# Editing a nanobody against a bacterial nucleotidyltransferase domain

A tryptophan on a beta strand offers its broad ring to a binder, with helical valines and acidic side chains nearby. This is our site on a bacterial polymerase beta nucleotidyltransferase domain-containing protein. Every structure and binding outcome here is computed from a model of the interface, and none is measured.

Target: MPARLNSLICRLAELPYVDKIILFGSRARGDAQPRSDIDLAVFAPGATSQQWVQLVDLVQEAPTLLAIDLIWYEEAGEELKTKIRQEGKVLYDRSESGAESRKS

Starting nanobody: QVQLQESGGGLVQAGGSLKLSCTASGLTSSIKDMGWFRQIARKKREFVASINLRSGSTNYLDSVKGRFIISRDDAKNTLYLQMNSLKPEDTAVYYCAALWVDRSGGSGIPSVYWGQGTQVTVSS

Backbone model:
Amino acid sequence: MPARLNSLICRLAELPYVDKIILFGSRARGDAQPRSDIDLAVFAPGATSQQWVQLVDLVQEAPTLLAIDLIWYEEAGEELKTKIRQEGKVLYDRSESGAESRKS
Amino acid sequence: QVQLQESGGGLVQAGGSLKLSCTASGLTSSIKDMGWFRQIARKKREFVASINLRSGSTNYLDSVKGRFIISRDDAKNTLYLQMNSLKPEDTAVYYCAALWVDRSGGSGIPSVYWGQGTQVTVSS
């Protein structure tokens, strides 16, 4: 299960308009059951609606055993944004991924 | 919460035209964008055209720009794709898609709805 989710996160991270991916909900809080959905918030402020639809199609075609609830952060209402900010665990952040390629 | 029904597909000779229709029903007031995608056998669906329902702004796949025209009739909740100068490489199943956002309770949860698809076949 972690390997299949990690593979999906890597594929989403390859999309240039994806800035950050955050796990939230029961799996982020640590009270998930094995059957629990995976709640993912994607920060994609530069994405067009058609790019978002393509991202959703990619997630729906992924060979996962669990349902993934996918949230476009920038389109979410403030109540949901607050929940994501409070509970979220960062799975991918483009600004941090770029740091790995720096020489120092 | 939204159902989409495509029509207008068929067989046409290269250089010909077809007009696809997509009628939306259900909770259509929450649809943000609508568009057309196509799937060539054994490939992933590719974007073709979209229209933002608030602004009317359109976007097109480069290879169809100038040949395809997306439009809508709000009174009929119907999206159109006028396809002109068709080429054999336009052969695909065409799907209507709607980006729907639930604004109730301040949640803003987005969903994507798809139609069943309509076959377009362009013979040489």

Numbering is sequential along each chain, with no antibody scheme. Each step edits the reference, meaning the best design so far. Edited residues belong to the binder, and the partners they touch belong to the target.

## Step 1: D33→E

D33, in CDR1, rests against the helical S49 and hydrogen-bonds to it. With D33→E, the nanobody is predicted to be a looser binder than the reference. The model cannot place it reliably. Since the charge is unchanged, the extra length may be the problem.

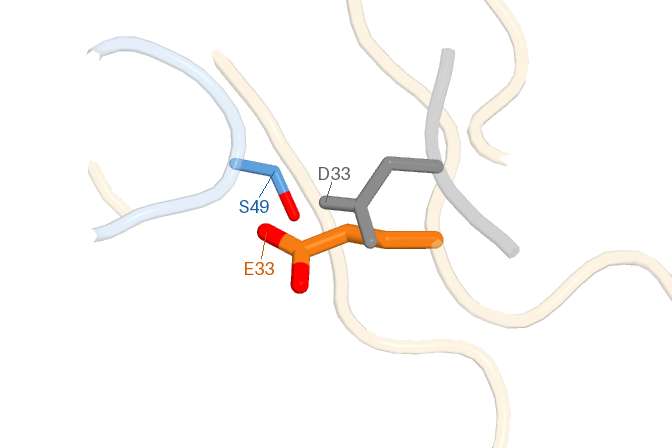
D33→E beside S49, with the old side chain gray, the new one orange and target residues blue. Only one of the repeated predictions is pictured each time, with dashes for its possible hydrogen bonds; the description keeps to bonds found in a majority of the models.

## Step 2: L53→M/P110→V

L53, in CDR2, has no lasting partner, while P110, in CDR3, lies against the strand residues I71 and W72. These edits probably leave the nanobody binding much more tightly, and they enter the reference. M53 stays out of contact, and V110 meets W72 and E75. Valine suits a strand and frees a backbone NH, making it the likelier contributor, though neither edit is tested alone.

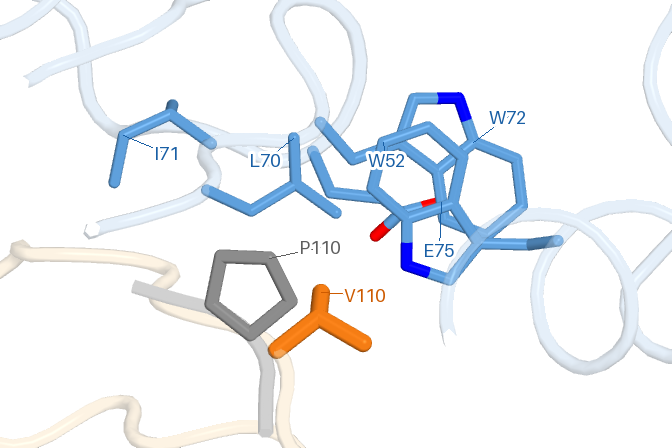
P110→V near I71, W72 and E75.

## Step 3: D33→T/G106→R/S107→N

D33 bonds to S49. In CDR3, G106 grazes the loop residue G77, and S107 pairs with it backbone to backbone. If these edits are introduced, binding is expected to weaken. T33 and N107 keep the old bonds, and R106 only brushes G77 and E78, so the contacts do not explain the decline.

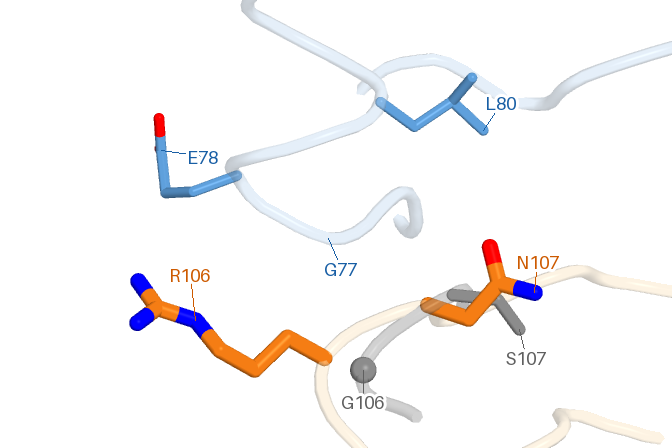
S107→N and G106→R near G77, E78 and L80.

## Step 4: D33→S/V110→I/V112→A

D33 holds S49, V110 touches W72 and E75, and V112, also in CDR3, covers the helical V53 and V56. The predicted verdict is severe impairment, with no dependable binding geometry. Alanine would cover less of the hydrophobic helix face, but any of the edits could be responsible.

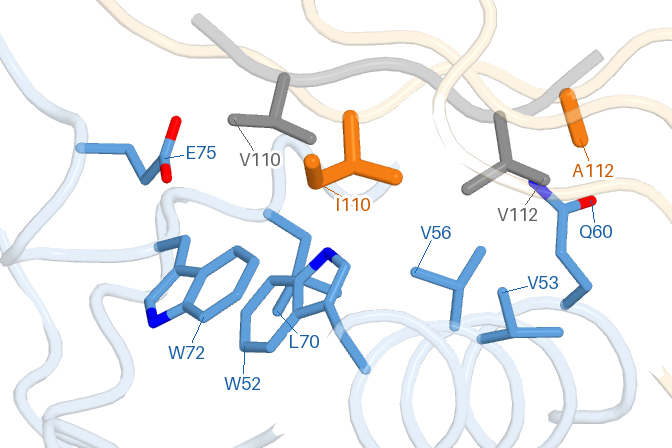
V110→I and V112→A near V53, V56, W72 and E75.

## Step 5: L99→N

L99, early in CDR3, sits against S49 and W52. In this variant, the modelled interaction is weakened. N99 hydrogen-bonds to the S49 backbone but leaves W52, suggesting that a polar bond poorly replaces nonpolar contact here.

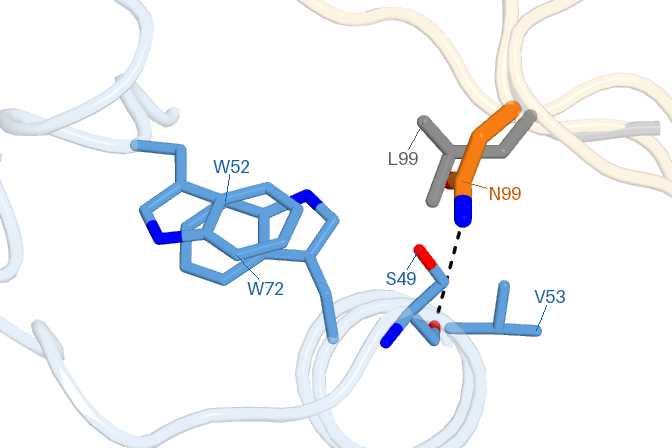
L99→N near S49 and W52.

## Step 6: G108→A

G108, in CDR3, skims E75, A76 and G77. When alanine is introduced, the predicted complex is weaker. The methyl reaches A76, but the binder's S107 loses its backbone bond to G77, which may outweigh the gain in this loop arrangement.

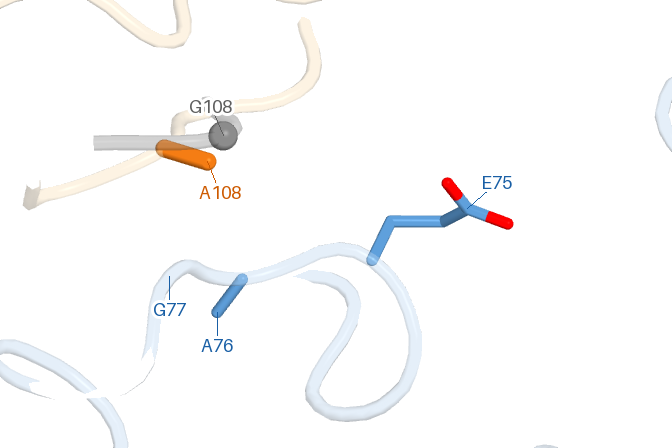
G108→A beside E75, A76 and G77.

## Step 7: G108→H

The same glycine, lightly touching E75 through G77, now becomes histidine. The result is predicted to bind about as tightly as the reference, which stays unchanged. H108 lies against A76 and G77, and the binder gains contact with L80 and I71 while its V110 leaves W72. There is evidently room for a ring, and the changes may cancel.

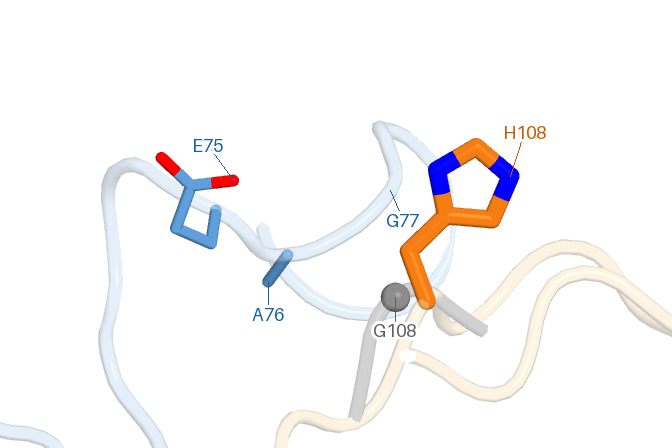
G108→H beside E75, A76 and G77.

## Step 8: K32→Y/L99→K/G106→A

K32, in CDR1, bonds to S49 and touches E75; L99 meets S49 and W52; G106 grazes G77. These edits probably leave the nanobody binding far less tightly. No convincing complex emerges. A charge at the nonpolar position 99 is one suspect among the three.

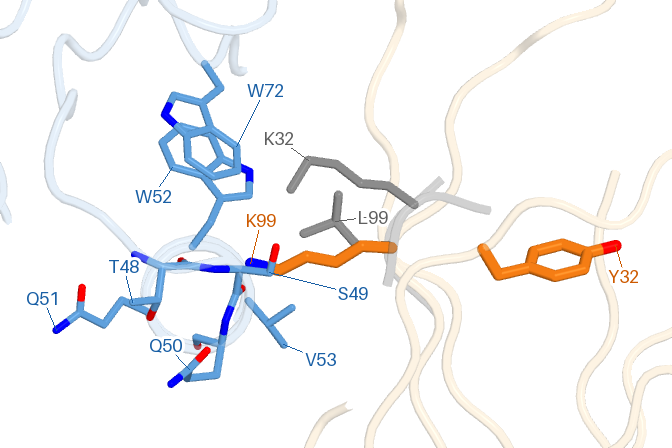
L99→K and K32→Y near S49, W52 and W72, with the variant laid onto the earlier pose.

## Step 9: I109→R

I109, in CDR3, makes only glancing contact with I71. If arginine is introduced, binding is predicted to improve greatly, and this becomes the reference. R109 forms a salt bridge with D69 on the strand. The binder's K32 and V101 now reach W72, and its L99 reaches V53, although the bonds from its R45 to D57 and S107 to G77 disappear. The new charge pair plausibly helps reseat CDR3.

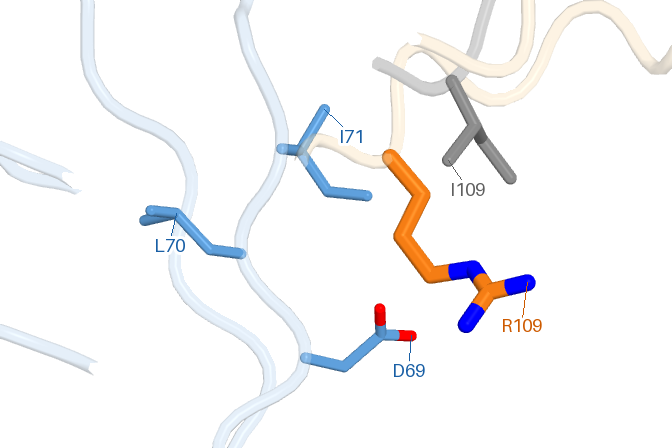
I109→R beside D69, L70 and I71.

## Step 10: R109→Y/V112→I

R109 pairs with D69, while V112 covers V53 and V56 and bonds through its backbone to Q60. The computed verdict is a large impairment. Y109 touches I71 without a salt bridge, and I112 keeps the valine contacts but loses Q60. The binder's K32 and V101 leave W72, so the previous rearrangement seems partly undone.

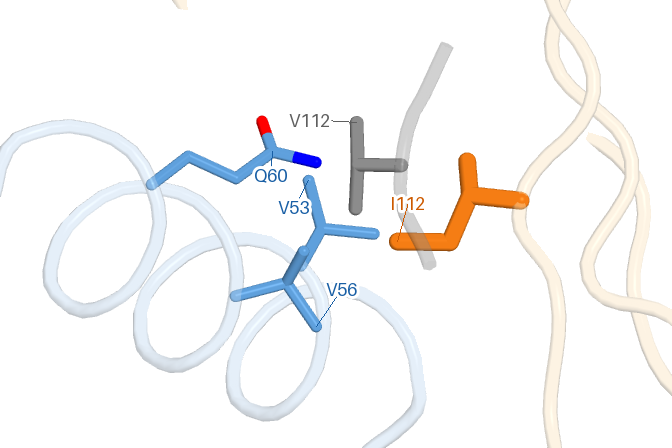
V112→I near V53, V56 and Q60.

## Step 11: V101→L/S107→I/G108→R

V101, in CDR3, touches W72 and E75. S107 brushes I71, A76 and L80, and G108 now pairs with the W72 backbone. In this variant, the predicted interaction is greatly weakened. The binder shifts: L101 loses its partners, I107 meets L80, and R108 bonds to the E75 and G77 backbones. These contacts apparently cannot replace those around W72.

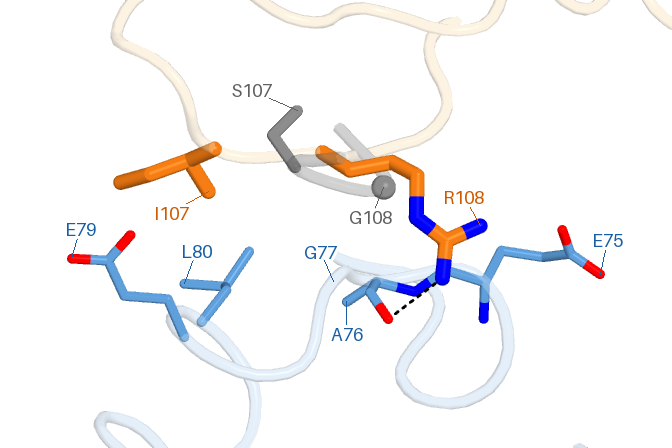
G108→R and S107→I near E75, G77 and L80, with the old binder laid onto the new pose.

## Step 12: G108→K/R109→V

G108 holds the W72 backbone, and R109 bridges to D69. With both edited, the modelled complex is weaker. The binder moves again, with K108 forming a salt bridge to E75 and V109 touching I71. The binder's K32 and L99 leave W72, suggesting that moving the positive charge along the loop favors a poorer seating.

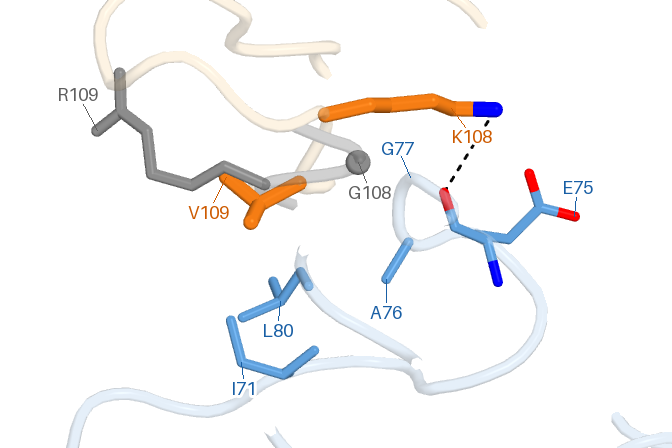
G108→K and R109→V near I71, E75 and G77, with the old binder laid onto the new pose.

## Step 13: G106→S

G106 now pairs backbone to backbone with G77. With serine, the nanobody is predicted to be a far looser binder. S106 bonds to E79, the G77 pairing passes to the binder's S107, and contacts with W72, W52 and V53 are lost. Glycine may permit a backbone shape that keeps the loop in register.

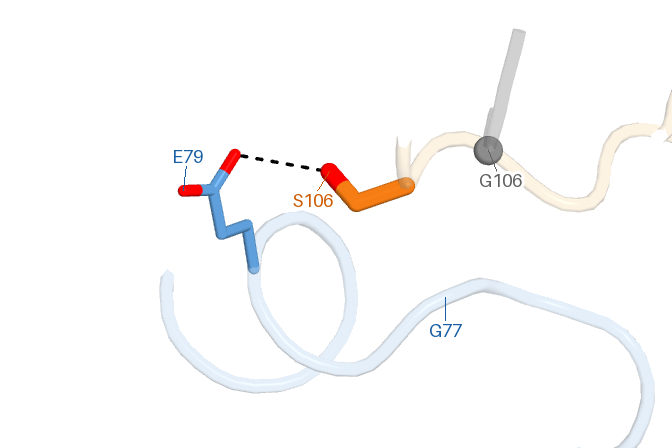
G106→S near G77 and E79.

## Step 14: W100→E/G108→A/S111→R

All three lie in CDR3: W100 has no regular partner, G108 bonds to the W72 backbone, and S111 grazes V56 and Q60. The edits probably leave the nanobody binding more tightly, and all are carried forward. E100 and R111 add no firm contacts, while A108 keeps the backbone bond and nestles against W72, E75 and A76. Unlike in step 6, the reseated loop may have a niche for a methyl, but the credit cannot be separated.

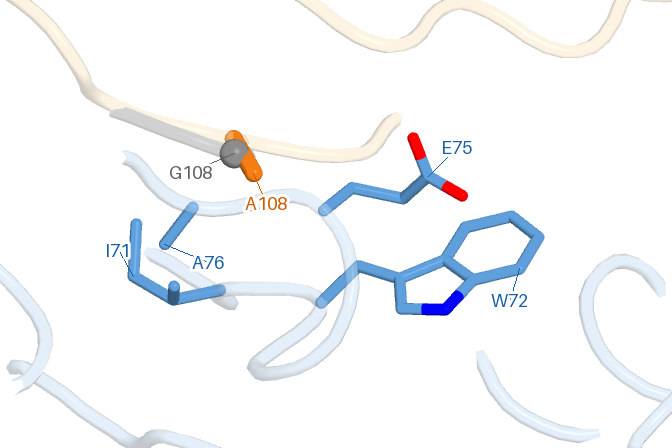
G108→A near W72, E75 and A76.

## Step 15: V112→M

V112 covers V53 and V56, with its backbone bonded to Q60. If methionine is introduced, binding is expected to weaken. M112 keeps these contacts and reaches D57, but the binder's K32, F47 and W114 leave W72, Q50 and V53, respectively. The longer side chain may nudge the interface out of fit.

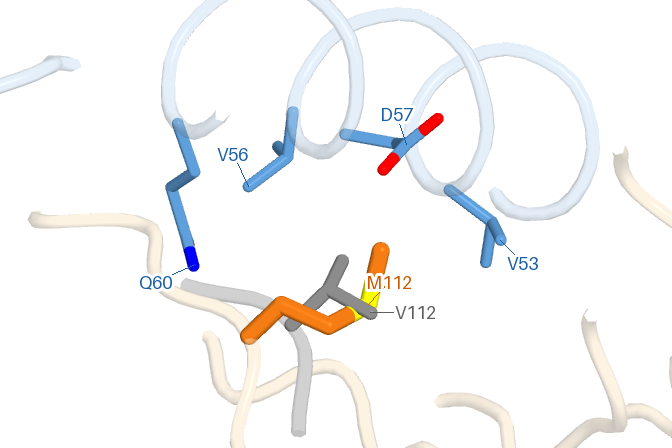
V112→M near V53, V56, D57 and Q60.

## Step 16: D33→G/L99→V/R103→K

D33 bonds to S49, L99 touches S49 and V53, and R103, in CDR3, bridges to E75. The predicted verdict is heavy impairment, and the model finds no trustworthy placement. Each edit shortens or removes a contacting side chain, so the cause remains open.

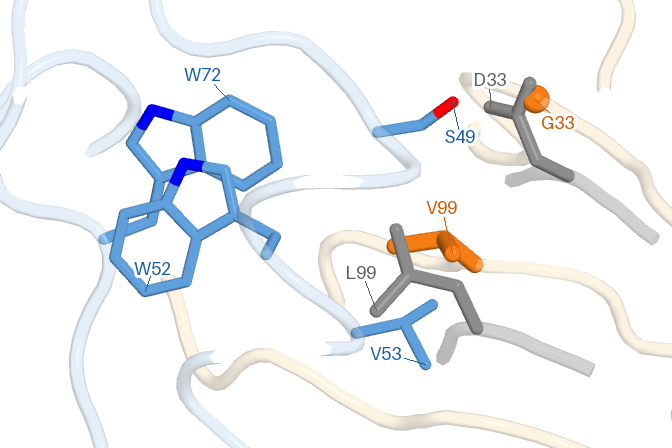
L99→V and D33→G near S49, W52 and V53.

## Step 17: D33→S/S107→R/R109→Y

D33 holds S49, and S107 skims I71, E75 through G77, and L80. R109 now only brushes D69, L70 and I71. In this variant, the computed interaction is much weakened. R107 meets L80 and Y109 meets D69 and I71, but S33 loses the S49 bond. That loss, or the removal of positive charge near D69, could be responsible.

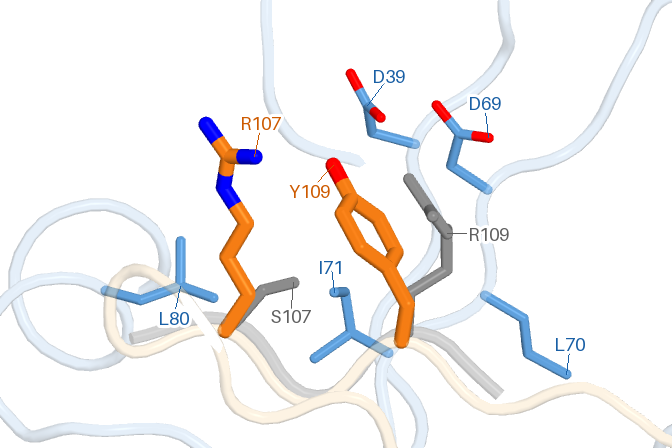
R109→Y and S107→R near D69, I71 and L80.

## Step 18: V101→A/G106→R/S107→T

V101 rests on W72, G106 pairs with G77, and S107 makes light contacts nearby. With these edits, the predicted complex is far weaker and its geometry uncertain. Less cover for W72 and the loss of glycine are both plausible causes.

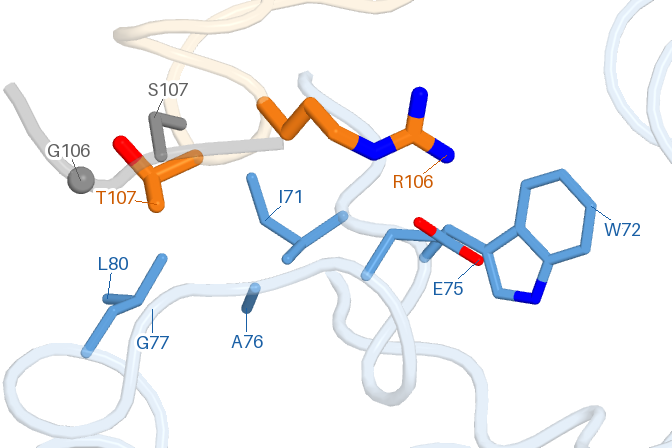
S107→T and G106→R near W72, G77 and L80.

## Step 19: N59→D/R103→N/G106→A

N59, in CDR2, grazes Q50, R103 bridges to E75, and G106 bonds to G77. The edited nanobody is predicted to be a looser binder than the reference. D59 still grazes Q50, but N103 loses E75 and A106 merely brushes L80. Either lost bond could account for the decline.

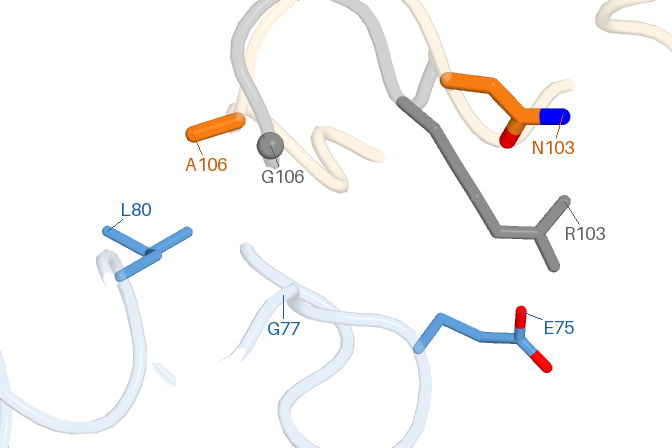
G106→A and R103→N near E75, G77 and L80.

## What this target wants from a binder

The best design comes from step 14 and carries L53→M/W100→E/G108→A/I109→R/P110→V/S111→R. It is predicted to bind far better than the starting nanobody, with a confidently modelled interface.

Final nanobody: QVQLQESGGGLVQAGGSLKLSCTASGLTSSIKDMGWFRQIARKKREFVASINMRSGSTNYLDSVKGRFIISRDDAKNTLYLQMNSLKPEDTAVYYCAALEVDRSGGSARVRVYWGQGTQVTVSS

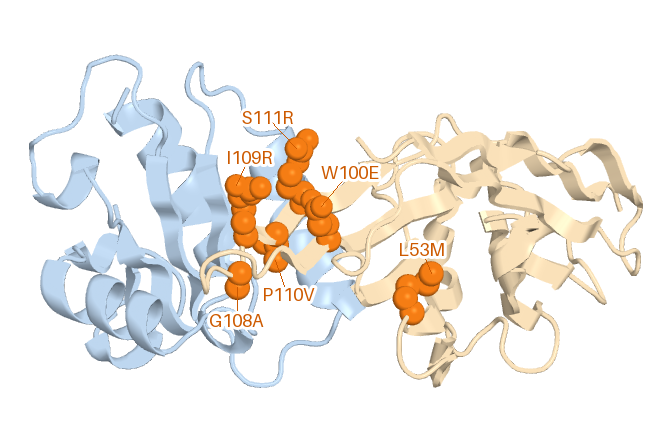
The final complex, with the target pale blue, the binder pale orange and side chains that differ from the start as orange spheres.

The predictions favor a CDR3 whose backbone pairs with the target: binder G106 with G77, A108 with W72, and V110 with L70. Glycine suits 106, alanine fits 108 in this arrangement, and valine at 110 reaches the target's W52, V56, L70 and W72. The binder's K32 and V101 also rest against W72.

Along the target's helix, the models favor modest nonpolar side chains at binder positions 99 and 112, leucine and valine, supported by the framework aromatics F37, F47 and W114. Polar anchors complete the interface: binder K32 and D33 bond to S49, and R103 bridges to E75. Arginine is favored at 109, near the target's D69, although its salt bridge does not persist in the final model.

The predictions argue against lengthening the binder's D33 or V112, making its L99 polar, or replacing its G106. They also caution against trading the hold on the target's W72 for new contacts along the neighboring loop.